# Varying an antibody against an HTH cro/C1-type domain-containing protein

The target was an HTH cro/C1-type domain-containing protein from Bacillota.

Target sequence: MANLNYPMLYIARKEKGDTQRKVAQKLGISPQRYQLKESGKAHFTLPEAKILSEMYGMSIDDLFSKNIKVGS

Starting antibody Fv, numbered sequentially along each chain: VH: QVQLVQSGAEVKKPGSSVKVSCKASGYTILFITLSWVRQAPGQGLEWMGRIMNSLLTTNYAQKFQGRVTITADKSTSTAYMELSSLRSEDTAVYYCARNLYYVFSAGAIEYWGQGTTVTVSS VL: QSVLTQPPSASGTPGQRVTISCSGSSSNIGRSDVNWYQQLPGTAPKLLIYDNNKRPRGVPDRFSGSKSGTSASLAISGLQSEDEADYYCAARDIRTWAGVFGGGIKLTVL

Co-folded model of the target and the binder:
Amino acid sequence: MANLNYPMLYIARKEKGDTQRKVAQKLGISPQRYQLKESGKAHFTLPEAKILSEMYGMSIDDLFSKNIKVGS
Amino acid sequence: QVQLVQSGAEVKKPGSSVKVSCKASGYTILFITLSWVRQAPGQGLEWMGRIMNSLLTTNYAQKFQGRVTITADKSTSTAYMELSSLRSEDTAVYYCARNLYYVFSAGAIEYWGQGTTVTVSS
Amino acid sequence: QSVLTQPPSASGTPGQRVTISCSGSSSNIGRSDVNWYQQLPGTAPKLLIYDNNKRPRGVPDRFSGSKSGTSASLAISGLQSEDEADYYCAARDIRTWAGVFGGGIKLTVL
């Protein structure tokens, strides 16, 4: 099971059908670099977060939330 | 298949509030993003707001900010939209609707409830 | 005032191709995906096109969508009498994340 450091980002990307490669291309980084950022092993820059926010139609706060609240 | 069943028609006086329910049949609303859209007689569609149940967050159109409250009760799989300080121009059919995507908030709306007519008259 | 601008009406004859326009701004259509809804008289709206140009299951391929800059278009080829309906474009505003609709366009099939 993958560690979902940013579960909302992961789910949004999968729902849209975007590969990590496609998103990495949009951000101007390698797919390997993107995987590190999505898994929390590297940080997104603010410009990267803004691009992702636009791509997935969510505020940065919502998209990068670390917890899904439906089970509370 | 999620089905959305809304509460019945309502007649309200100006200054009062209305609370429309929207029950999701099937499993649960836990991962469903629900939008609320209204349509005044002879008019177009007007987006009111949405609730993203995965985060329990809401987003409201500026026109309704301060008058609209959207909530959900996961134990009954029911969402609610409450509009306060009603005026005659709030007369409309109110729809709840499931977004195509659970999380991705592109705004595409795939499944619509049957609509609830709210009439505001003195 | 709708946030997105559509002409109030359009018409065509059976078999024709008609194009329905939708104009927005850089904060909505320019930076978000466009969806289209069909509303037949007395019914709830139905999703016709999502993500600019994708058709949900059951929507005929004679319906197509496109977007360029801050404008979007819905094209209906082989126009049929059952296509007489109201058509709405929709997008989101990236500043507020609110949904926005066009004012709707009444398509008459002559």
């Amino acid at each position: 099971m993958a560690n979902l450091n940013y579960p909302m980002l992961y789910i949004a990307r999968k729902e849209k059908g975007d590969t990590q490669r496609k998103v990495a291309q949009k951000l101007g980084i390698s797919p390997q670099r993107y995987q590190l950022k999505e898994s929390g092993k590297a940080h997104f820059t603010l410009p990267e977060a803004k691009i992702l926010s636009e791509m997935y139609g969510m505020s940065i706060d919502d998209l990068f939330s670390k917890n899904i609240k439906v089970g509370s | 298949q999620v089905q959305l069943v809304q509460s019945g028609a309502e007649v309200k006086k100006p200054g009062s509030s209305v609370k429309v329910s929207c029950k999701a049949s099937g499993y649960t609303i836990l991962f469903i993003t629900l939008s609320w859209v209204r349509q005044a007689p002879g008019q177009g569609l007007e987006w009111m707001g949405r609730i993203m149940n995965s985060l329990l967050t809401t987003n409201y159109a500026q026109k309704f900010q301060g008058r609209v409250t959207i909530t959900a009760d996961k134990s009954t799989s029911t969402a609610y939209m409450e509009l306060s300080s009603l005026r005659s121009e709030d007369t409309a059919v109110y729809y709840c609707a499931r977004n195509l995507y659970y999380v991705f908030s592109a705004g595409a709306i795939e499944y619509w409830g049957q609509g609830t007519t709210v009439t505001v008259s003195s | 005032q709708s946030v997105l601008t559509q002409p109030p009406s359009a018409s065509g004859t059976p078999g024709q191709r008609v194009t329905i326009s939708c104009s927005g701004s850089s904060s909505n259509i320019g930076r978000s995906d466009v969806n289209w809804y069909q509303q037949l008289p007395g019914t709830a709206p139905k999703l016709l096109i999502y993500d600019n140009n994708k058709r949900p299951r059951g929507v005929p391929d004679r319906f197509s969508g496109s977007k360029s800059g801050t404008s979007a278009s819905l094209a209906i080829s082989g126009l049929q009498s059952e296509d007489e309906a109201d058509y709405y474009c929709a997008a989101r505003d990236i500043r507020t994340w609110a949904g926005v609709f066009g004012g709707g366009i009444k398509l008459t099939v002559l």

Every structure and binding effect described here was predicted by computation, not measured.

## Mutant 1

The starting antibody served as the first reference. Heavy Leu30→Ile altered a residue that grazed target Val70, and light Arg92→Thr replaced one that hydrogen-bonded to the backbone of target Glu54 and lay against Gly57. Predicted binding was greatly reduced. No reliable pose emerged, but threonine may have been too short to reach that backbone.

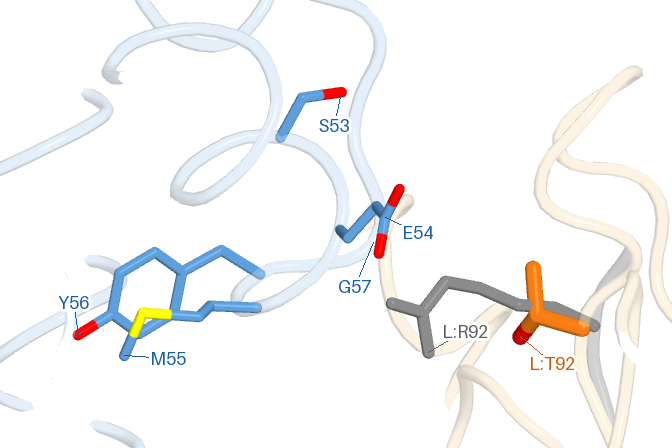
Light Arg92→Thr overlaid on the reference pose near target Glu54 and Gly57, with the old side chain gray, the new orange and target residues blue. Here and below, any dashes link polar atoms that lie close in one sampled model; the discussion ignores those that don't recur across predictions.

## Mutant 2

Heavy Val103→Tyr was paired with light Ile94→Asn. The valine sat among target Met8, Ile11, Ala12 and Met58, its backbone bonded to Glu15; the isoleucine touched target Glu54. The pair was predicted to be damaging. The geometry was uncertain, though tyrosine could have crowded that hydrophobic patch.

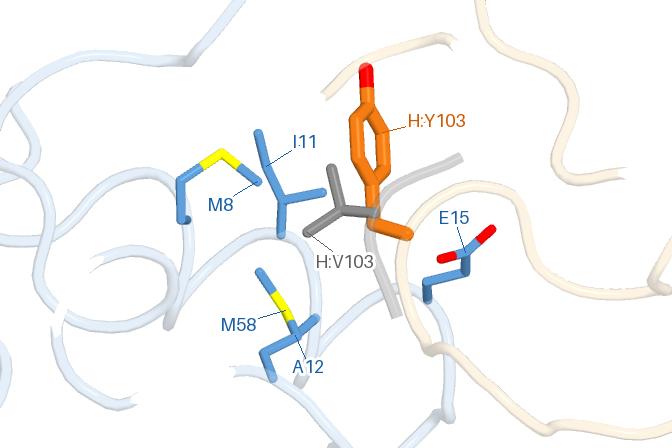
Heavy Val103→Tyr among target Met8, Ile11, Ala12 and Met58.

## Mutant 3

Heavy Leu55→Phe enlarged a residue touching target Met8, Asp62 and Ser65. Heavy Phe104→Arg replaced one that contacted target Ala12, Lys16 and Tyr56 and bonded to Glu15 through its backbone. A large predicted loss followed. No dependable structure resulted; repulsion between arginine and target Lys16 was one possible cause.

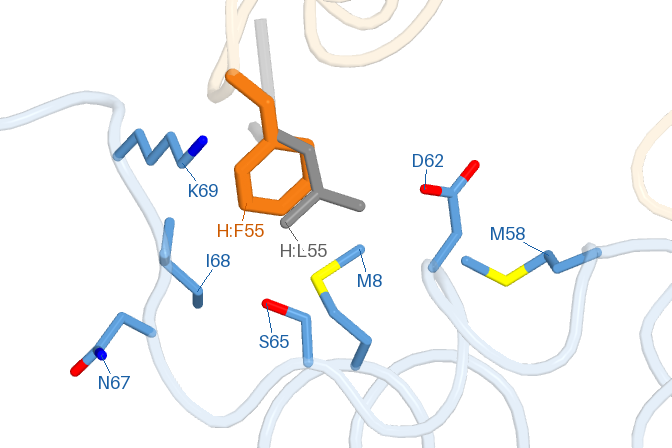
Heavy Leu55→Phe overlaid on the reference pose near target Met8, Asp62 and Ser65.

## Mutant 4

Heavy Thr57→Asn came with heavy Ser105→Ile. The threonine brushed target Asp62, while the serine bonded backbone to backbone with target Tyr56. Predicted affinity was lower. New contacts could not be assigned, but a branched residue might have hindered the backbones' close approach.

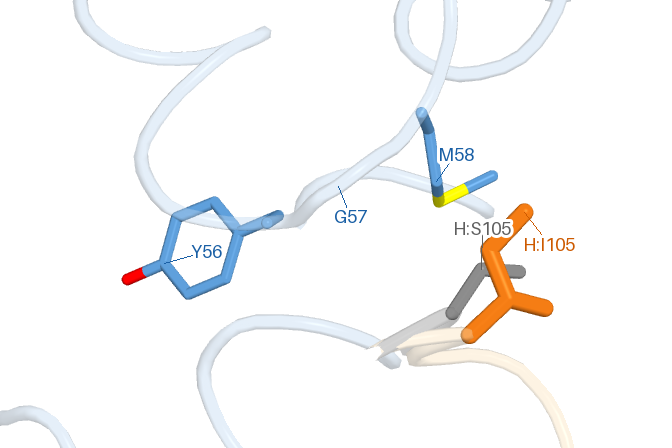
Heavy Ser105→Ile beside target Tyr56, Gly57 and Met58.

## Mutant 5

Heavy Asn53→Thr changed a marginal neighbor of target Val70, and light Asp51→Gln changed a salt-bridge partner of target Lys16. Together they were predicted to destabilize the complex. The pose was unresolved, leaving the missing negative charge as a plausible reason.

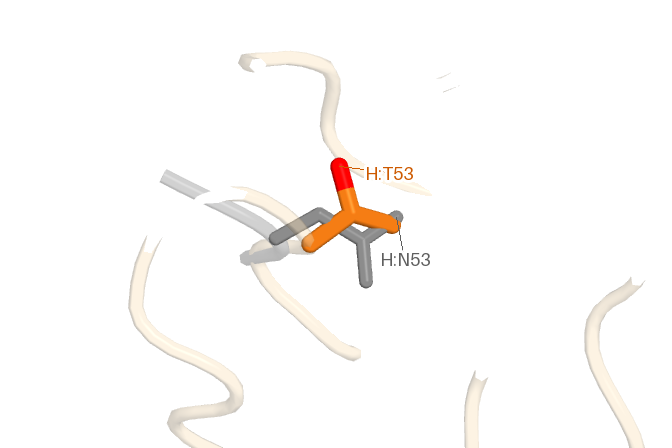
Heavy Asn53→Thr overlaid on the reference pose, with no target residue near enough to draw.

## Mutant 6

This mutant combined heavy Tyr102→Lys and light Arg31→Tyr. The original tyrosine's backbone bonded to target Glu15, and the arginine skimmed target Glu54. Predicted affinity was far lower, with no trustworthy placement. Added positive charge near target Lys16 may have contributed.

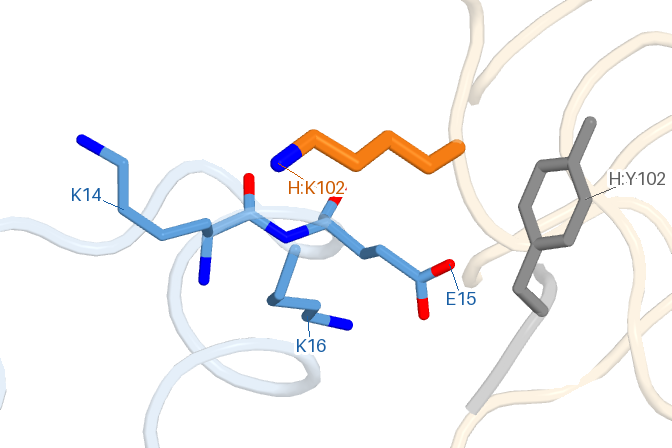
Heavy Tyr102→Lys overlaid on the reference pose near target Lys14, Glu15 and Lys16.

## Mutant 7

Heavy Met52→Tyr replaced a residue resting on target Met58, and heavy Phe104→Glu replaced the contact with target Ala12, Glu15, Lys16 and Tyr56. The combination was predicted to be severely damaging. No convincing pose was found; glutamate might have repelled target Glu15, or tyrosine fitted poorly.

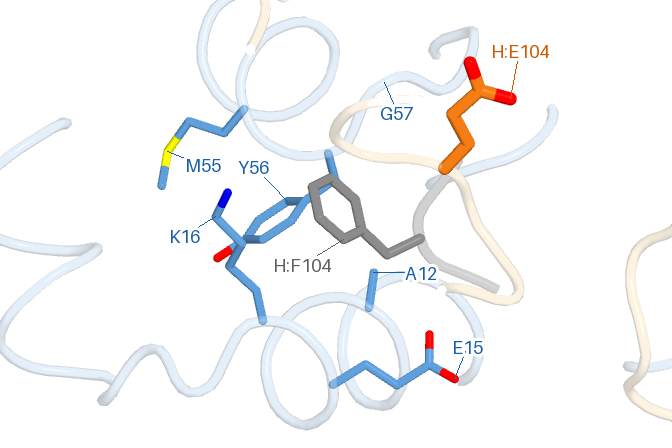
Heavy Phe104→Glu overlaid on the reference pose near target Glu15, Lys16 and Tyr56.

## Mutant 8

Heavy Leu55→Tyr alone changed the residue against target Met8, Asp62 and Ser65. Predicted binding was sharply reduced. Its contacts were uncertain, but the result suggested too little room for an aromatic ring, consistent with mutant 3.

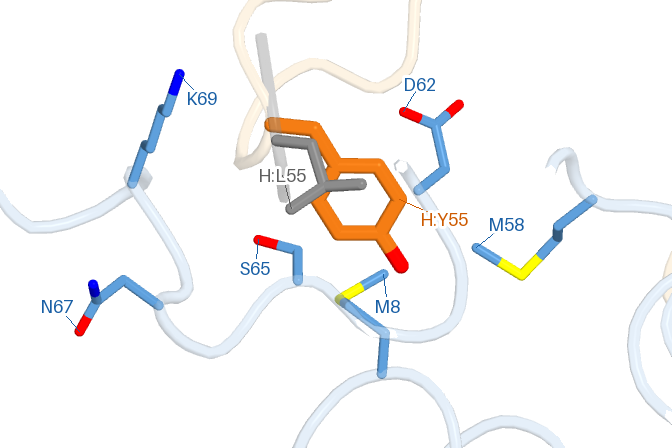
Heavy Leu55→Tyr overlaid on the reference pose near target Met8, Asp62 and Ser65.

## Mutant 9

Heavy Phe104→Ala removed the ring against target Ala12, Lys16 and Tyr56, while light Trp97→Asn shrank a residue spanning target Ser53, Gly57, Met58 and Ser59. Predicted binding was improved, and this became the reference.

The alanine kept the backbone bond to target Glu15 and contact with Lys16, the asparagine touched target Gly57, and heavy Tyr101 now reached target Lys16. Less bulk may have let the loops settle better, though neither change was tested alone.

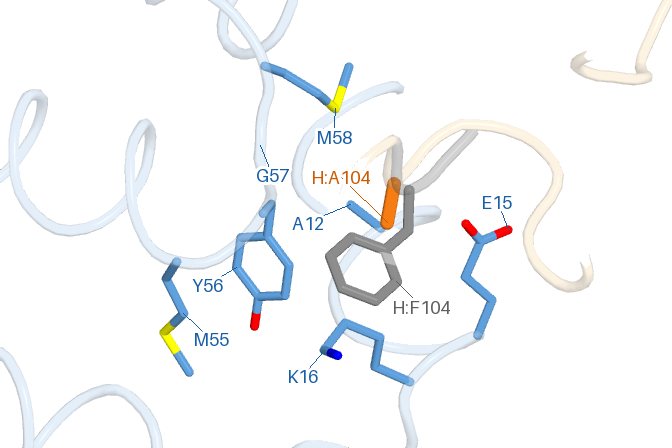
Heavy Phe104→Ala beside target Ala12, Glu15, Lys16 and Tyr56.

## Mutant 10

Heavy Tyr101→Asp replaced the ring against target Glu15 and Lys16, and light Arg92→Trp replaced the contact with target Glu54 and Gly57. The predicted loss was large, and the antibody could not be placed reliably. Losing either the ring's packing or the arginine's hydrogen bond could have been responsible.

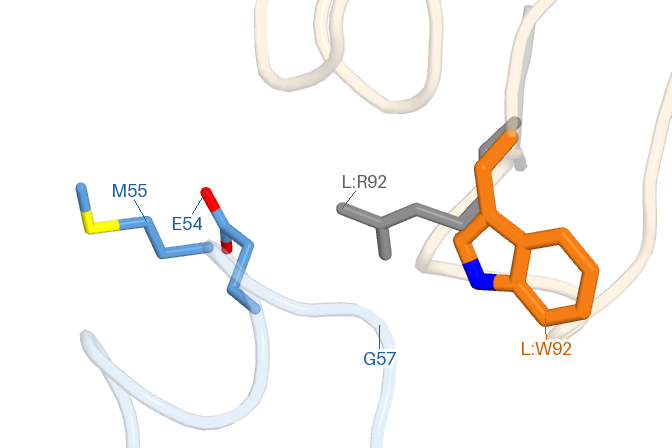
Light Arg92→Trp overlaid on the reference pose near target Glu54 and Gly57.

## Mutant 11

Heavy Met52→Ile accompanied heavy Val103→Ile. In the reference, the methionine touched target Met58 and Asp62, and the valine touched target Ile11, Ala12 and Met58. The pair was predicted to be tolerated, without displacing the reference.

Heavy Ile52 only brushed those partners, while heavy Thr57 gained packing against target Asp62. Heavy Ile103 traded target Ala12 for Met8 and retained its backbone bond to Glu15. These small shifts perhaps balanced out.

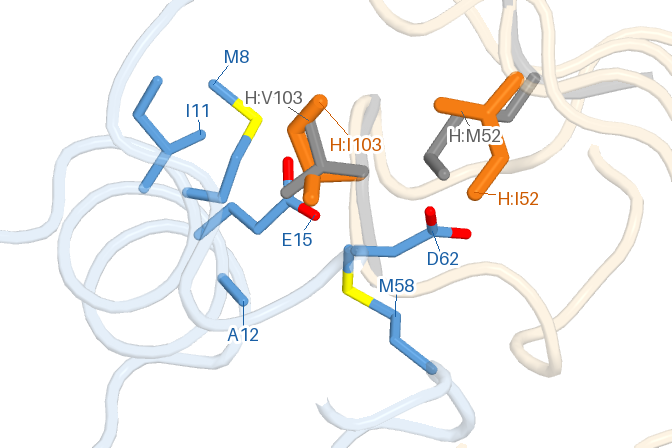
Heavy Met52→Ile and Val103→Ile near target Met8, Ile11, Met58 and Asp62.

## Mutant 12

Heavy Tyr101→Arg put a positive charge where the ring had met target Glu15 and Lys16. It was predicted to destabilize the complex greatly. No clear pose emerged, but flexible arginine probably could not reproduce the ring's flat packing surface.

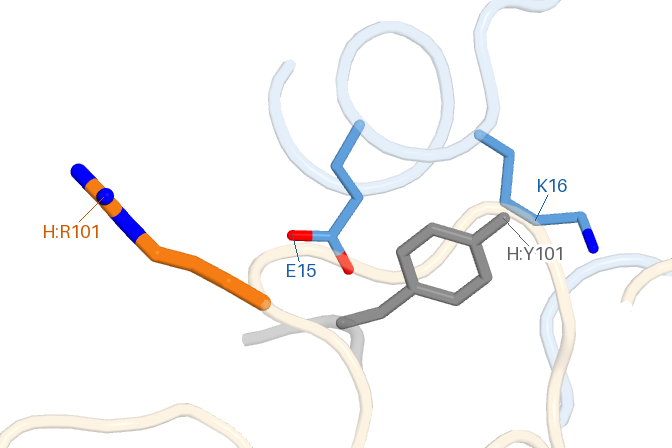
Heavy Tyr101→Arg overlaid on the reference pose beside target Glu15 and Lys16.

## Mutant 13

Heavy Tyr101→Asp, now alone, put a negative charge at the same contact with target Glu15 and Lys16. Predicted affinity was much lower, and the pose again uncertain. This change alone could account for mutant 10, and losses with both charges suggested that the ring mattered.

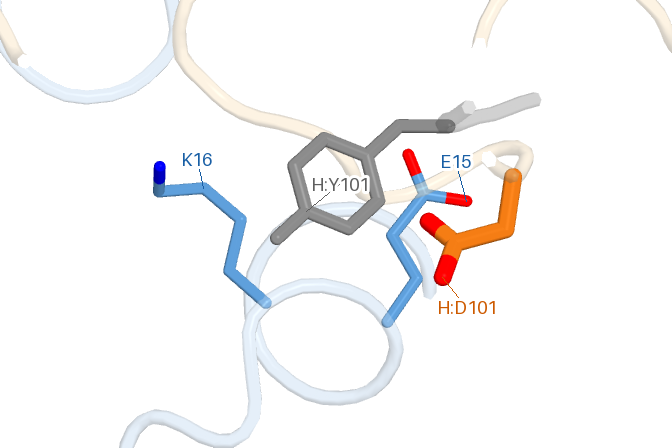
Heavy Tyr101→Asp overlaid on the reference pose beside target Glu15 and Lys16.

## Mutant 14

Heavy Leu56→Gln changed a residue with no persistent contact in the reference, and heavy Thr57→Arg changed one that hydrogen-bonded to target Asp62. Predicted binding was essentially unchanged, so the reference stayed.

The glutamine touched target Gly71 and bonded to Ser72; the arginine formed a salt bridge with target Asp62 but approached positively charged Lys69. Nearby contacts rearranged, and heavy Ser54 lost its backbone bond to target Lys69, so gains and costs may have canceled.

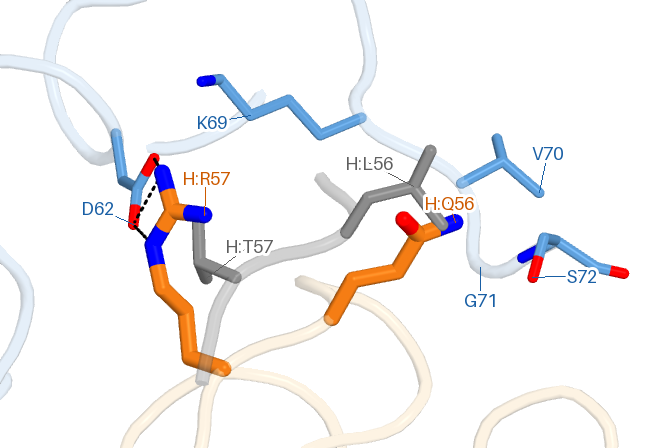
Heavy Leu56→Gln and Thr57→Arg near target Asp62, Lys69, Gly71 and Ser72.

## Mutant 15

Heavy Tyr102→Phe removed the hydroxyl from a residue whose backbone bonded to target Glu15, while light Asp51→Ser neutralized a salt-bridge partner of target Lys16. There was a steep predicted loss. Without a reliable structure, the missing salt bridge was the likelier explanation, echoing mutant 5.

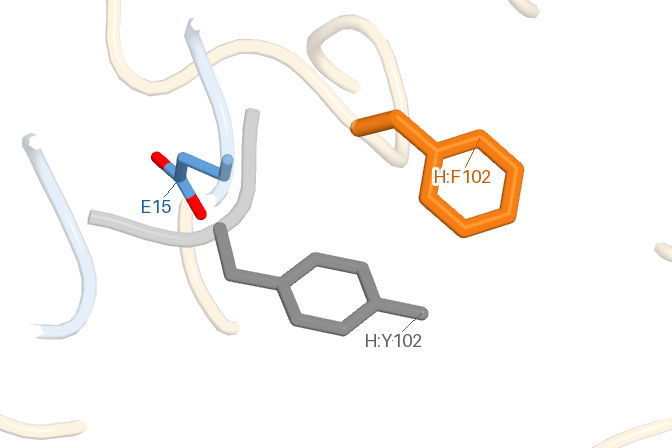
Heavy Tyr102→Phe overlaid on the reference pose beside target Glu15.

## Mutant 16

Heavy Tyr102→Ile alone placed a branched aliphatic side chain on the backbone that bonded to target Glu15. Predicted affinity was higher, making this the reference.

The bond persisted, heavy Leu55 gained contact with target Ser65, and heavy Ser105 bonded to the backbone of target Gly57. Isoleucine may have helped indirectly by shaping the loop.

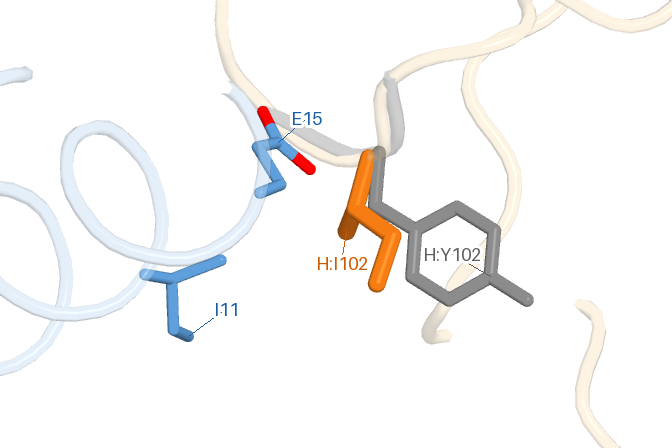
Heavy Tyr102→Ile beside target Ile11 and Glu15.

## Mutant 17

Light Asp51→Tyr and light Arg92→Gln replaced, respectively, the salt-bridge partner of target Lys16 and the contact with target Glu54 and Gly57. They were predicted to be highly damaging. The new contacts were uncertain, but losing polar anchors seemed a reasonable explanation.

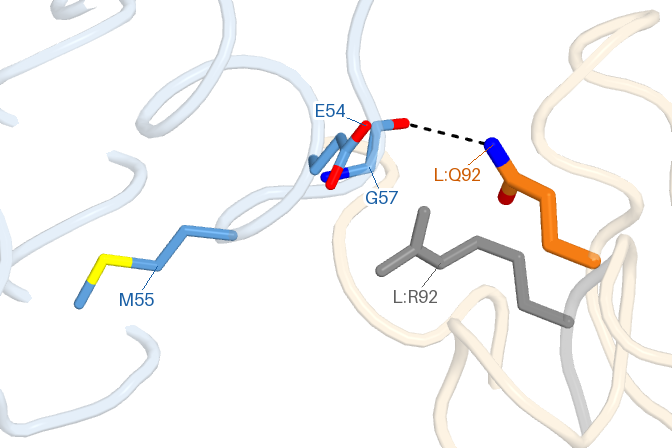
Light Arg92→Gln near target Glu54, Met55 and Gly57.

## Mutant 18

Heavy Ser54→Ile was combined with heavy Thr57→Asn. The serine bonded backbone to backbone with target Lys69, and the threonine bonded to target Asp62. The pair was predicted to stabilize the complex and was carried forward.

Both bonds survived, and the isoleucine added packing against target Met8 and Ile68. That hydrophobic contact may have outweighed those lost between heavy Met52 and target Asp62 and between heavy Leu55 and target Ser65, although neither change was isolated.

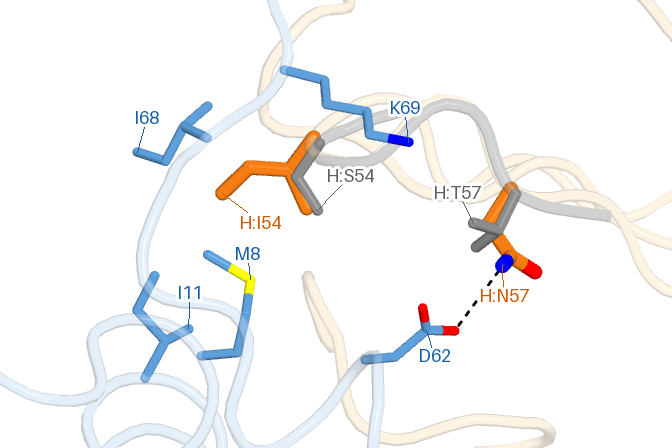
Heavy Ser54→Ile and Thr57→Asn near target Met8, Asp62, Ile68 and Lys69.

## What the predictions favored

Mutant 18 ranked best, carrying heavy Ser54→Ile, Thr57→Asn, Tyr102→Ile and Phe104→Ala with light Trp97→Asn. Its predicted binding was greatly improved over the start, with moderate confidence in the modelled interface.

Final sequence: VH: QVQLVQSGAEVKKPGSSVKVSCKASGYTILFITLSWVRQAPGQGLEWMGRIMNILLNTNYAQKFQGRVTITADKSTSTAYMELSSLRSEDTAVYYCARNLYIVASAGAIEYWGQGTTVTVSS VL: QSVLTQPPSASGTPGQRVTISCSGSSSNIGRSDVNWYQQLPGTAPKLLIYDNNKRPRGVPDRFSGSKSGTSASLAISGLQSEDEADYYCAARDIRTNAGVFGGGIKLTVL

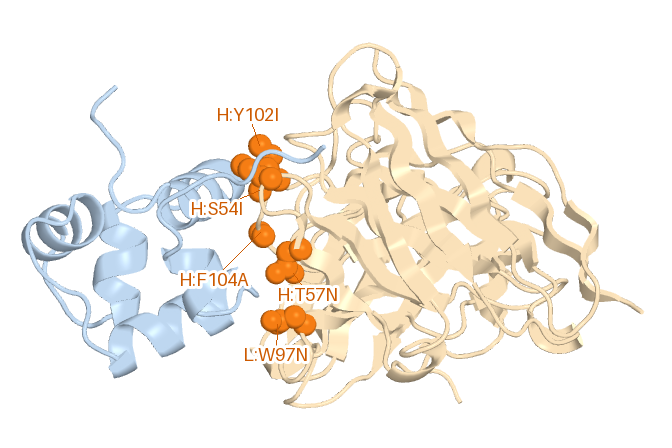
The final complex, with the target pale blue, the antibody pale orange and side chains differing from the start as orange spheres.

The predictions favored a heavy-chain loop whose backbone met target Glu15 at positions 102–104 and target Tyr56 at 105. That loop did best with tyrosine at 101, isoleucine at 102, valine or isoleucine at 103, and small residues at 104 and 105. Aliphatic side chains at heavy 54 and 55 covered target Met8, and a hydrogen-bonding residue at heavy 57 met target Asp62. On the light chain, the favored arrangement had aspartates at 33 and 51 facing target Lys16, arginine at 92 reaching the backbone of target Glu54, and compact asparagine at 97 against target Gly57.

The clearest things to avoid were charge in place of heavy Tyr101 and an aromatic ring at heavy 55. Paired changes also argued, less directly, against charge at heavy 102 or 104, much added bulk at heavy 103 or 105, and replacing light Asp51 or Arg92.